# Mutating a nanobody against an S24 family peptidase

The target was an S24 family peptidase from Paraburkholderia.

Target sequence: MDASKARPVFVVDTSRSLENEEQYAGDSKPVSSVKYASIATDDPGAFLIPVTDATMSPRYRPGEHVLVEPGEKYEAGDDVYVQLRRGERMIRELMSLDGLAIELAAHNCPGEPRVRIPLSDVQFIYYVSHAVPPRRIKTLSLG

Starting nanobody, numbered sequentially along its chain: EVQLVESGGGVVQPGGSLRLSCVASRIINGIFPMAWYRQTPGNQRDWLATISYDGRALYADSVKGRFTVSRDNAKNTVYLQMNSLRPEDTALYYCRDLVLLYWGQGTLVTVSS

Folding the sequences together gives this model.
């Protein structure tokens, strides 16, 4: 019964797919530390990703992280973390979703930057909850 | 280097039960969220369940109510209890850590009538 208690949520390696990626035995990478933040979330699969550019400014600024909650429902108007089957990853506003495609937009893009992406090209769409400031990010030494 | 080792797979009749185990190396400590997946030949790995460090879980609709994930952090082990097994549950079952994103080698479950 820890509903009022924040829990560790880890920054994941965004260089790899979270879904359907294969790794053979012996394919390990040396890691000496991981980053995390203590965050209250109802999603046991929640993770953090870094914001690396200004496309979603001012809501998500470079140097911040965002909380991704894969178990949460999303709808038009929400921010989402999207990975394409070709590997491209992005944080965008979900403008619309029909049975064939999604439409995505950046918050900080002059003009009308909507991009329509067929669902057949999408590996996952996950809900983005909120930004996490840099001061909240901690390092855990693994050895 | 093997970071995760699954075990407990085998052959079972429809309606039967199995309990899978996933033992993590000490590098993957007991605070990492863990997940179970399964895979049939020629298909992508399907997510089944995720468990947080404190034991809270989320399940795919296809297994909700039949499968239960649990963990024993002192033993660095995650379990998947599978009940009411069906032929379509036949697959290679994998565990995965959700921080470093390592996979285990998998354990085969066969449900045959």
């Amino acid at each position: 019964m820890d509903a009022s208690k924040a829990r560790p949520v880890f920054v994941v390696d965004t260089s790899r797919s979270l879904e359907n990626e294969e790794q053979y035995a012996g394919d390990s990478k040396p890691v000496s530390s991981v980053k995390y933040a203590s965050i209250a979330t109802d999603d046991p699969g929640a993770f953090l990703i870094p914001v690396t550019d200004a496309t979603m400014s001012p809501r998500y600024r470079p140097g911040e992280h965002v909380l991704v909650e894969p178990g949460e429902k999303y709808e038009a108007g929400d921010d989402v973390y999207v990975q394409l089957r070709r590997g491209e990853r992005m944080i965008r506003e979900l403008m619309s979703l029909d049975g064939l495609a999604i439409e995505l937009a950046a918050h900080n893009c002059p003009g009308e930057p909507r991009v329509r992406i067929p669902l057949s090209d999408v590996q996952f769409i996950y809900y983005v909850s909120h930004a996490v400031p840099p001061r909240r990010i901690k390092t855990l030494s693994l050895g | 280097e093997v970071q995760l080792v699954e075990s407990g797979g085998g052959v079972v009749q429809p309606g039967g039960s199995l309990r899978l185990s996933c033992v993590a190396s000490r590098i993957i400590n007991g605070i990492f969220p863990m997940a179970w997946y399964r895979q049939t030949p020629g298909n992508q790995r399907d997510w089944l369940a995720t468990i947080s460090y404190d034991g809270r879980a989320l399940y795919a609709d296809s297994v909700k109510g039949r499968f239960t994930v649990s963990r024993d952090n002192a033993k660095n082990t995650v379990y998947l209890q599978m009940n009411s097994l069906r032929p379509e549950d036949t697959a290679l079952y994998y565990c995965r850590d959700l921080v470093l994103l390592y996979w285990g080698q998998g354990t085969l479950v066969t449900v045959s009538s």

Every structure and outcome below was predicted by computation, and none was measured.

## 1. L58R

The CDR2 mutation L58R scored above the starting design and became the reference. Leu58 had rested against target Pro44. Arginine kept that contact and also reached target Gly71, so its greater length probably helped. Elsewhere, binder Ile31 lost contact with target Phe10.

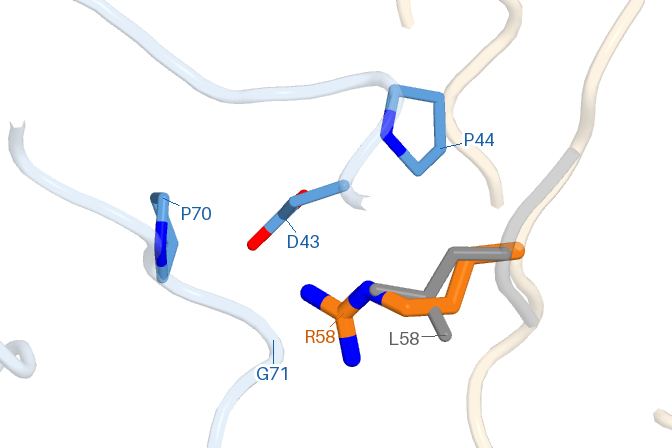
L58R, with the old side chain in gray, the new one in orange, and target Asp43, Pro44, Pro70 and Gly71 in blue. These views use one predicted model apiece and draw its polar contacts as dashes; a bond that most other predictions lack is treated as absent in the text.

## 2. A57T

A57T, also in CDR2, outperformed the reference in silico and was carried forward. Alanine and threonine both only grazed target Pro44, so local contacts did not explain the gain. Binder Ile31 regained target Phe10, possibly an indirect benefit.

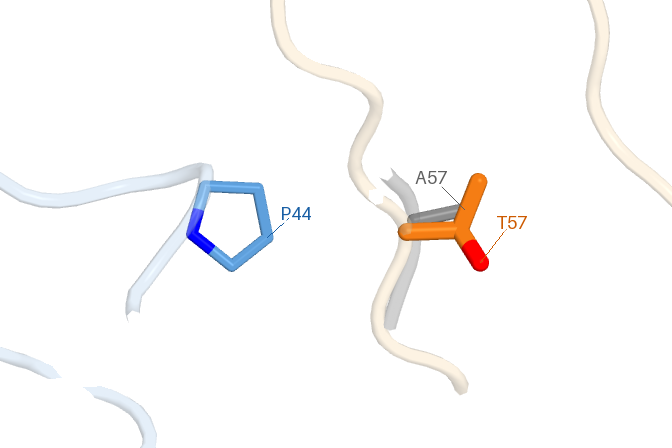
A57T beside target Pro44.

## 3. L101T

In CDR3, L101T scored below the reference and was dropped. Leucine had lain against target Val12, whereas the shorter, more polar threonine only brushed Val12, Arg16 and Gln23. The loss of hydrophobic contact apparently outweighed new framework contacts with target Tyr24, Ala25 and Gly26.

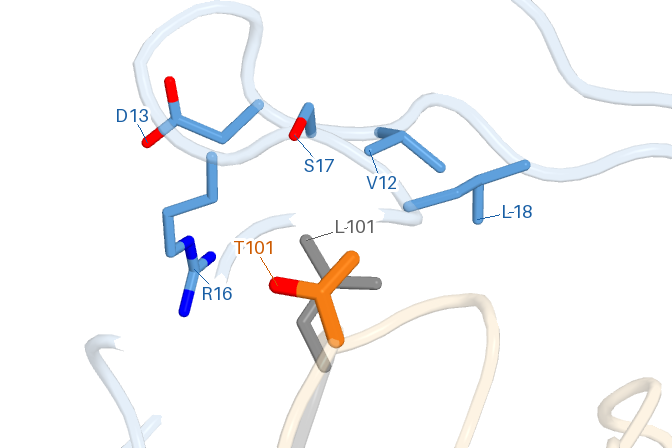
L101T near target Val12, Arg16 and Leu18.

## 4. R56K

The CDR2 mutant R56K scored about level with the reference and was not adopted. Arg56 had formed a salt bridge with target Asp42 and hydrogen bonds to the backbone of Thr41 and Asp42, but sat near the like charge of target Arg7. Lysine shed both those bonds and that close approach, settling against Asp42 and Pro44, while binder Arg58 gained a salt bridge to target Asp43. Gains and losses may have cancelled.

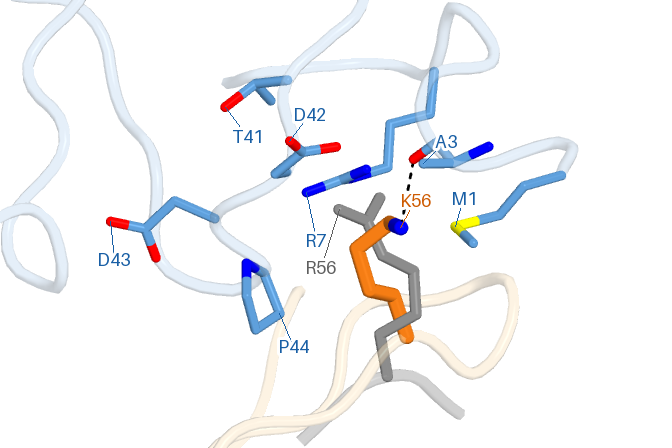
R56K among target Arg7, Thr41, Asp42, Asp43 and Pro44.

## 5. R26H, S52V and Y102T

Combining R26H in CDR1, S52V in CDR2 and Y102T in CDR3 gave a mutant that scored far below the reference and was discarded. It could not be placed reliably on the target. Ser52 had contacted target Pro44 and Tyr102 had contacted target Gln23, while Arg26 had no consistent partner. No single mutation could be blamed.

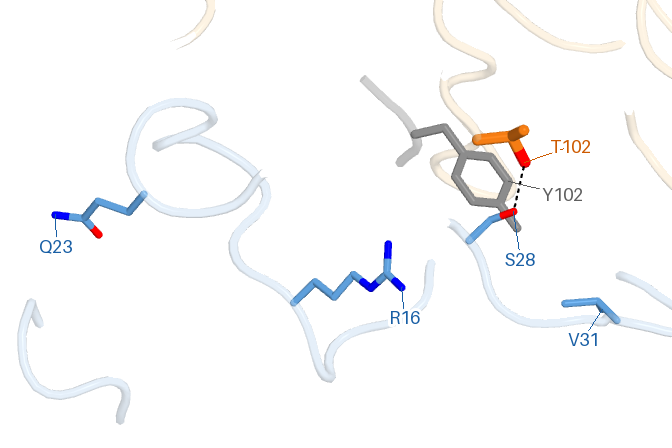
Y102T with target Arg16, Gln23, Ser28 and Val31.

## 6. G30S, I31L and R56K

G30S and I31L in CDR1, together with R56K, outperformed the reference in silico, and all three were kept. Position 30 made no lasting target contact before or after. Ile31 had touched target Phe10 and Leu140; leucine lay against Pro8 and Phe10, and binder Asn29 took up Leu140. Lys56 paired with target Asp42 without crowding Arg7, although binder Asp54 lost its salt bridge to that arginine.

Because R56K alone had made little difference, the gain probably involved the CDR1 mutations, on their own or in concert with lysine.

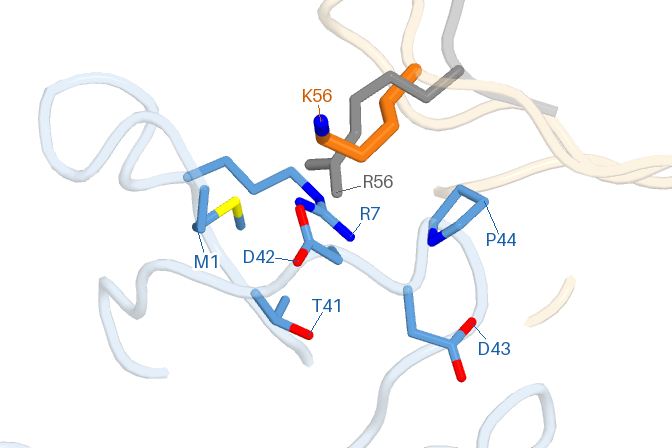
R56K with target Arg7, Asp42 and Pro44.

## 7. T57V, R58T and L101D

The mutant carrying T57V, R58T and L101D greatly underperformed in silico and was set aside, with no dependable model of its complex. In the reference, Arg58 formed salt bridges with target Asp43 and Glu72 and a hydrogen bond to the Gly71 backbone. Threonine lacked the charge and reach for that role, and Asp101 put a charge where leucine had met target Val12 and Arg16. Either could have hurt, as could T57V.

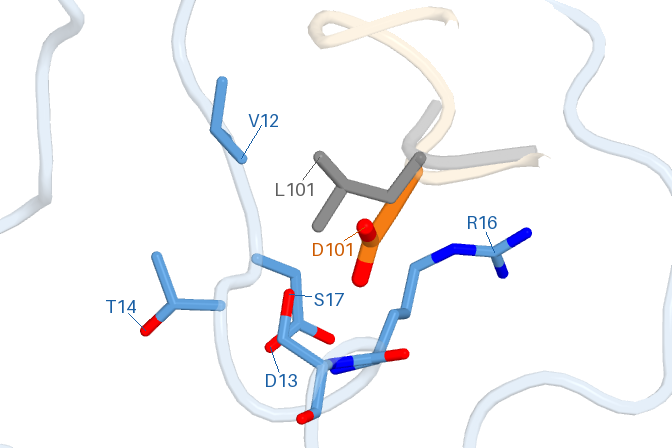
L101D laid onto the reference pose, near target Val12, Asp13 and Arg16.

## 8. N29F, D54N and R58N

N29F in CDR1, with D54N and R58N in CDR2, scored far below the reference, which was retained. The binding arrangement was uncertain. Asn29 had contacted target Leu140, and Asp54 had only skimmed target Arg7. Removing Arg58 from its acidic partners was again a plausible cause, but was not isolated.

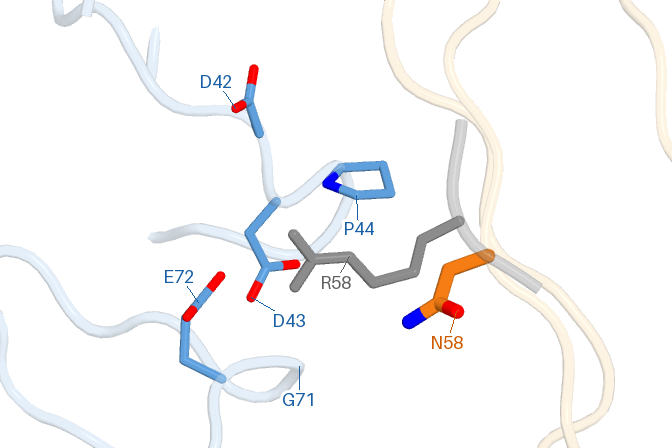
R58N near target Asp43, Pro44, Gly71 and Glu72.

## 9. I51M

I51M in CDR2 underperformed the reference in silico and was not kept. Both side chains made only marginal contact with target Pro44, suggesting an indirect effect. In CDR1, Asn29, Leu31 and Phe32 lost their respective contacts with target Leu140, Pro8 and Leu142. Binder Ile27 gained target Leu142 and binder Asp54 recovered its salt bridge to Arg7, apparently without compensating.

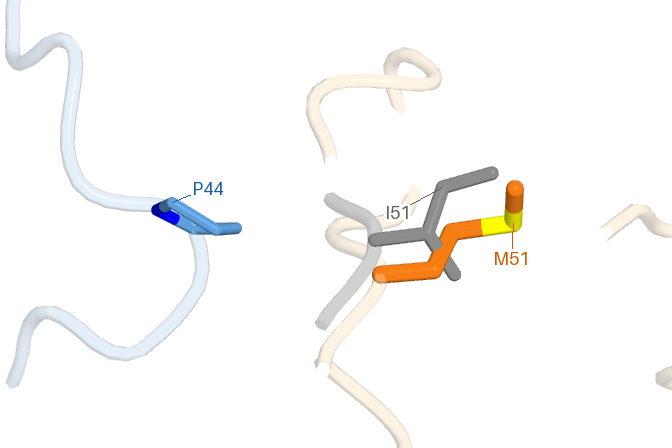
I51M beside target Pro44.

## 10. R96H

The CDR3 mutation R96H scored on a par with the reference, which stayed in place. Arginine had only brushed target Arg16 and Ser17, and histidine made no persistent contact. This position seemed to contribute little.

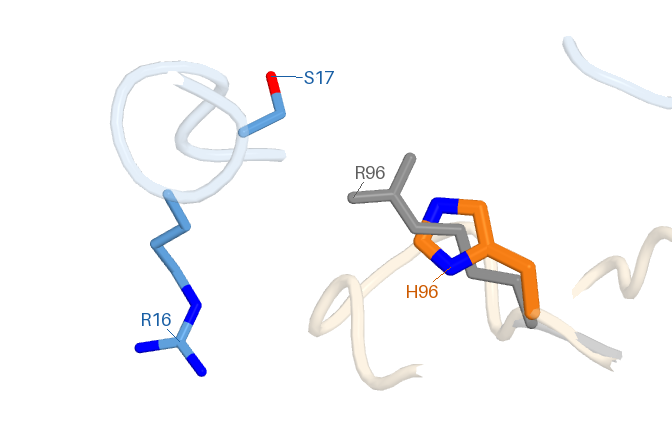
R96H near target Arg16 and Ser17.

## 11. R26I, S52E and Y102Q

Together, R26I, S52E and Y102Q scored far below the reference and were rejected. No trustworthy complex emerged. Arg26 and Tyr102 had been peripheral, grazing target Gly143 and Arg16 respectively, whereas Ser52 had nestled against target Arg7 and Pro44. Glutamate might have been too large there despite a charge complementary to Arg7, though its effect was not tested separately.

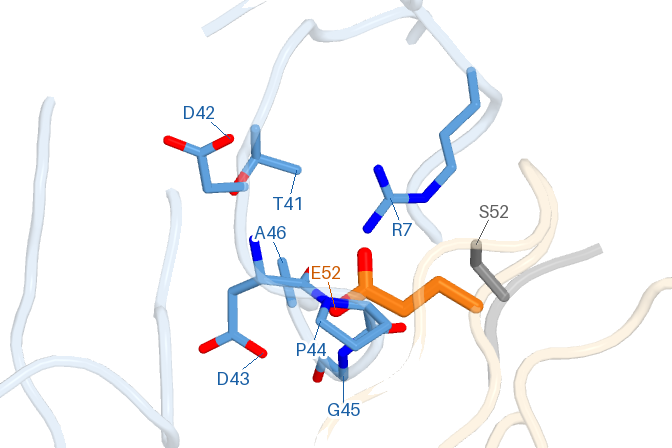
S52E laid onto the reference pose, near target Arg7, Asp42, Asp43 and Pro44.

## 12. L100R

L100R in CDR3 underperformed in silico by a wide margin and was dropped. Leu100 had fitted against target Val31 and Leu142, with its backbone hydrogen-bonded to target Arg16. Arginine scarcely reached the two hydrophobic residues and lacked that bond, and binder Asn29 lost target Leu140. A positive side chain was probably ill suited to a nonpolar patch beside another arginine.

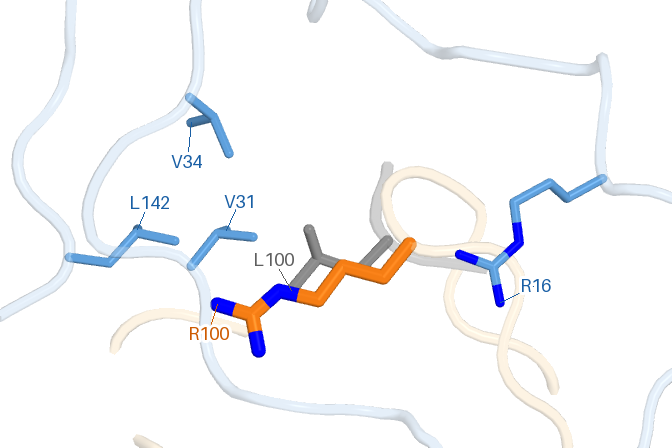
L100R among target Arg16, Val31, Val34 and Leu142.

## 13. D54S, L100Q and Y102N

The combination of D54S, L100Q and Y102N scored far below the reference and went no further. Its position on the target could not be modelled with confidence. Since Asp54 and Tyr102 had made only glancing contacts, replacing hydrophobic Leu100 with a polar residue was the likeliest cause, though unproven.

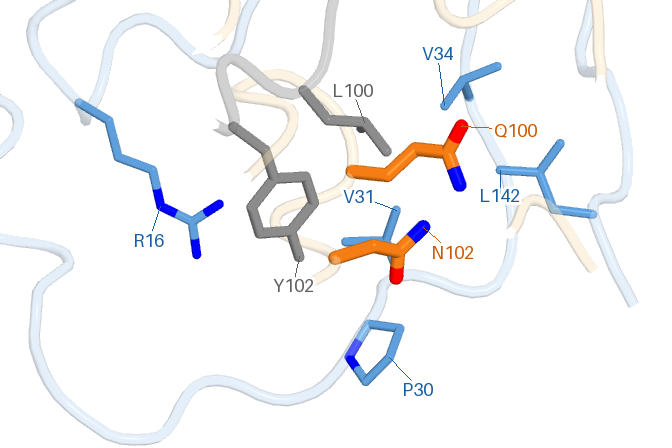
L100Q and Y102N with target Arg16, Val31 and Leu142.

## 14. D54T

On its own, D54T in CDR2 scored below the reference and was not retained. Threonine made fuller contact with target Arg7 than aspartate had, but neighbouring binder Tyr53 lost its contacts with Arg7 and Pro8. The cost may have come from disturbing that aromatic ring or from removing a negative charge near Arg7.

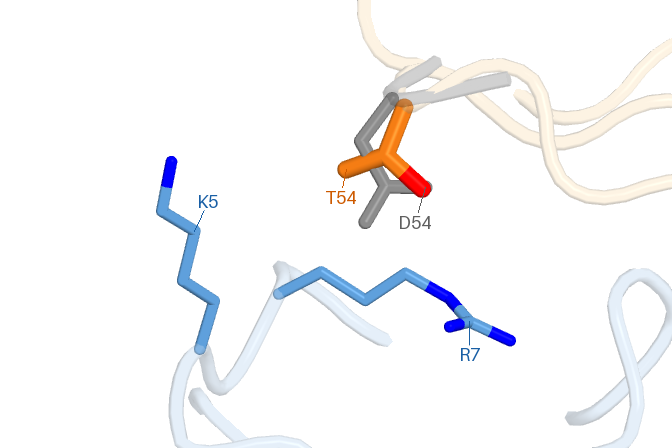
D54T near target Lys5 and Arg7.

## 15. L101S

The CDR3 mutant L101S underperformed in silico, leaving the reference unchanged. Leucine had leaned on target Val12 and Arg16; serine found no stable partner, and the nanobody shifted on the target. As with threonine, a small polar side chain seemed unable to replace leucine's nonpolar bulk.

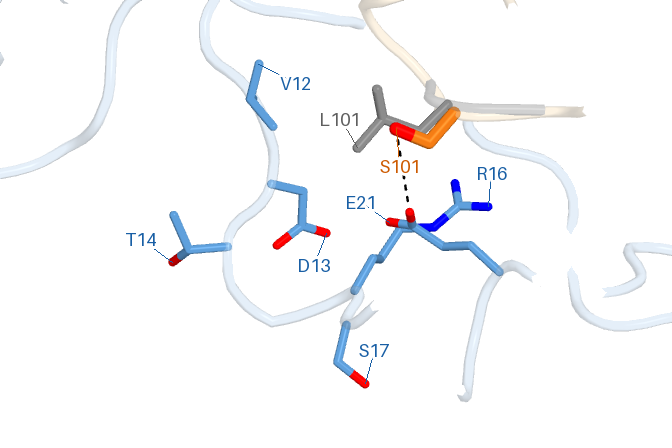
L101S near target Val12, Arg16 and Ser17.

## 16. K56H, R58K and L101H

K56H, R58K and L101H jointly scored far below the reference and were discarded. His56 exchanged the salt bridge with target Asp42 for a hydrogen bond to its backbone. Lys58 kept target Pro44 and Glu72 but lost Asp43 and Gly71, suggesting that charge alone could not replace arginine's branched, hydrogen-bonding tip. His101 contacted target Val12 and Leu18 but no longer Arg16, and binder Leu100 lost target Leu142. The individual effects could not be separated.

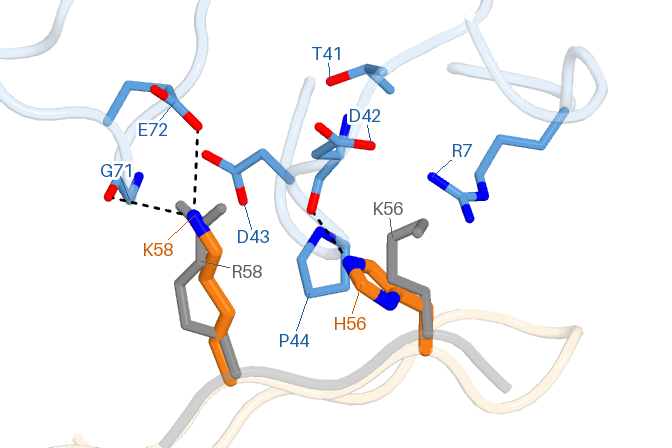
R58K and K56H with target Asp42, Asp43, Pro44, Gly71 and Glu72.

## The resulting design and what the target favored

The best design was mutant 6, which carried G30S, I31L, R56K, A57T and L58R. It scored far above the starting nanobody, and its interface was predicted with confidence.

Final sequence: EVQLVESGGGVVQPGGSLRLSCVASRIINSLFPMAWYRQTPGNQRDWLATISYDGKTRYADSVKGRFTVSRDNAKNTVYLQMNSLRPEDTALYYCRDLVLLYWGQGTLVTVSS

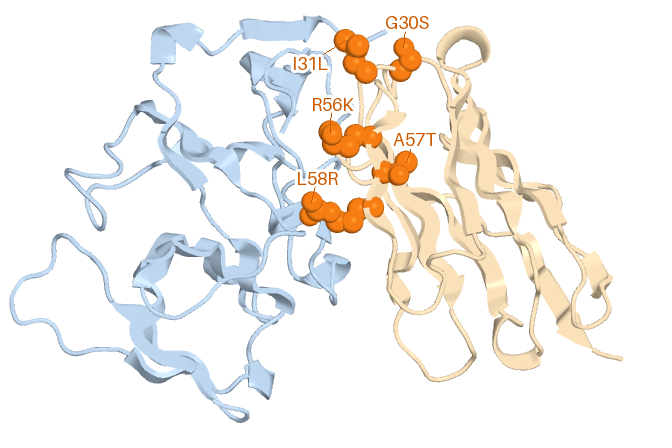
The final complex, with the target in pale blue, the binder in pale orange and the mutated side chains as orange spheres.

In CDR2, the predictions favored positive side chains facing the target's acidic loops. Binder Arg58 spanned target Asp43, Pro44, Gly71 and Glu72, while lysine or arginine at position 56 could pair with Asp42. Threonine was preferred to alanine at position 57. Binder Thr50 and Ser52 sat against target Pro44, and Tyr53 covered target Arg7 and Pro8.

In CDR1 and CDR3, they favored hydrophobic side chains. Binder Leu31, Phe32 and Val99 gathered around target Phe10, Leu100 met target Val31 and Leu142, and Leu101 met target Val12 and Arg16.

The predictions disfavored arginine at binder position 100, small polar residues at 101, methionine at 51 and threonine at 54. Replacing Ser52, Arg58 or Tyr102 also looked risky, although that evidence came only from combined mutations.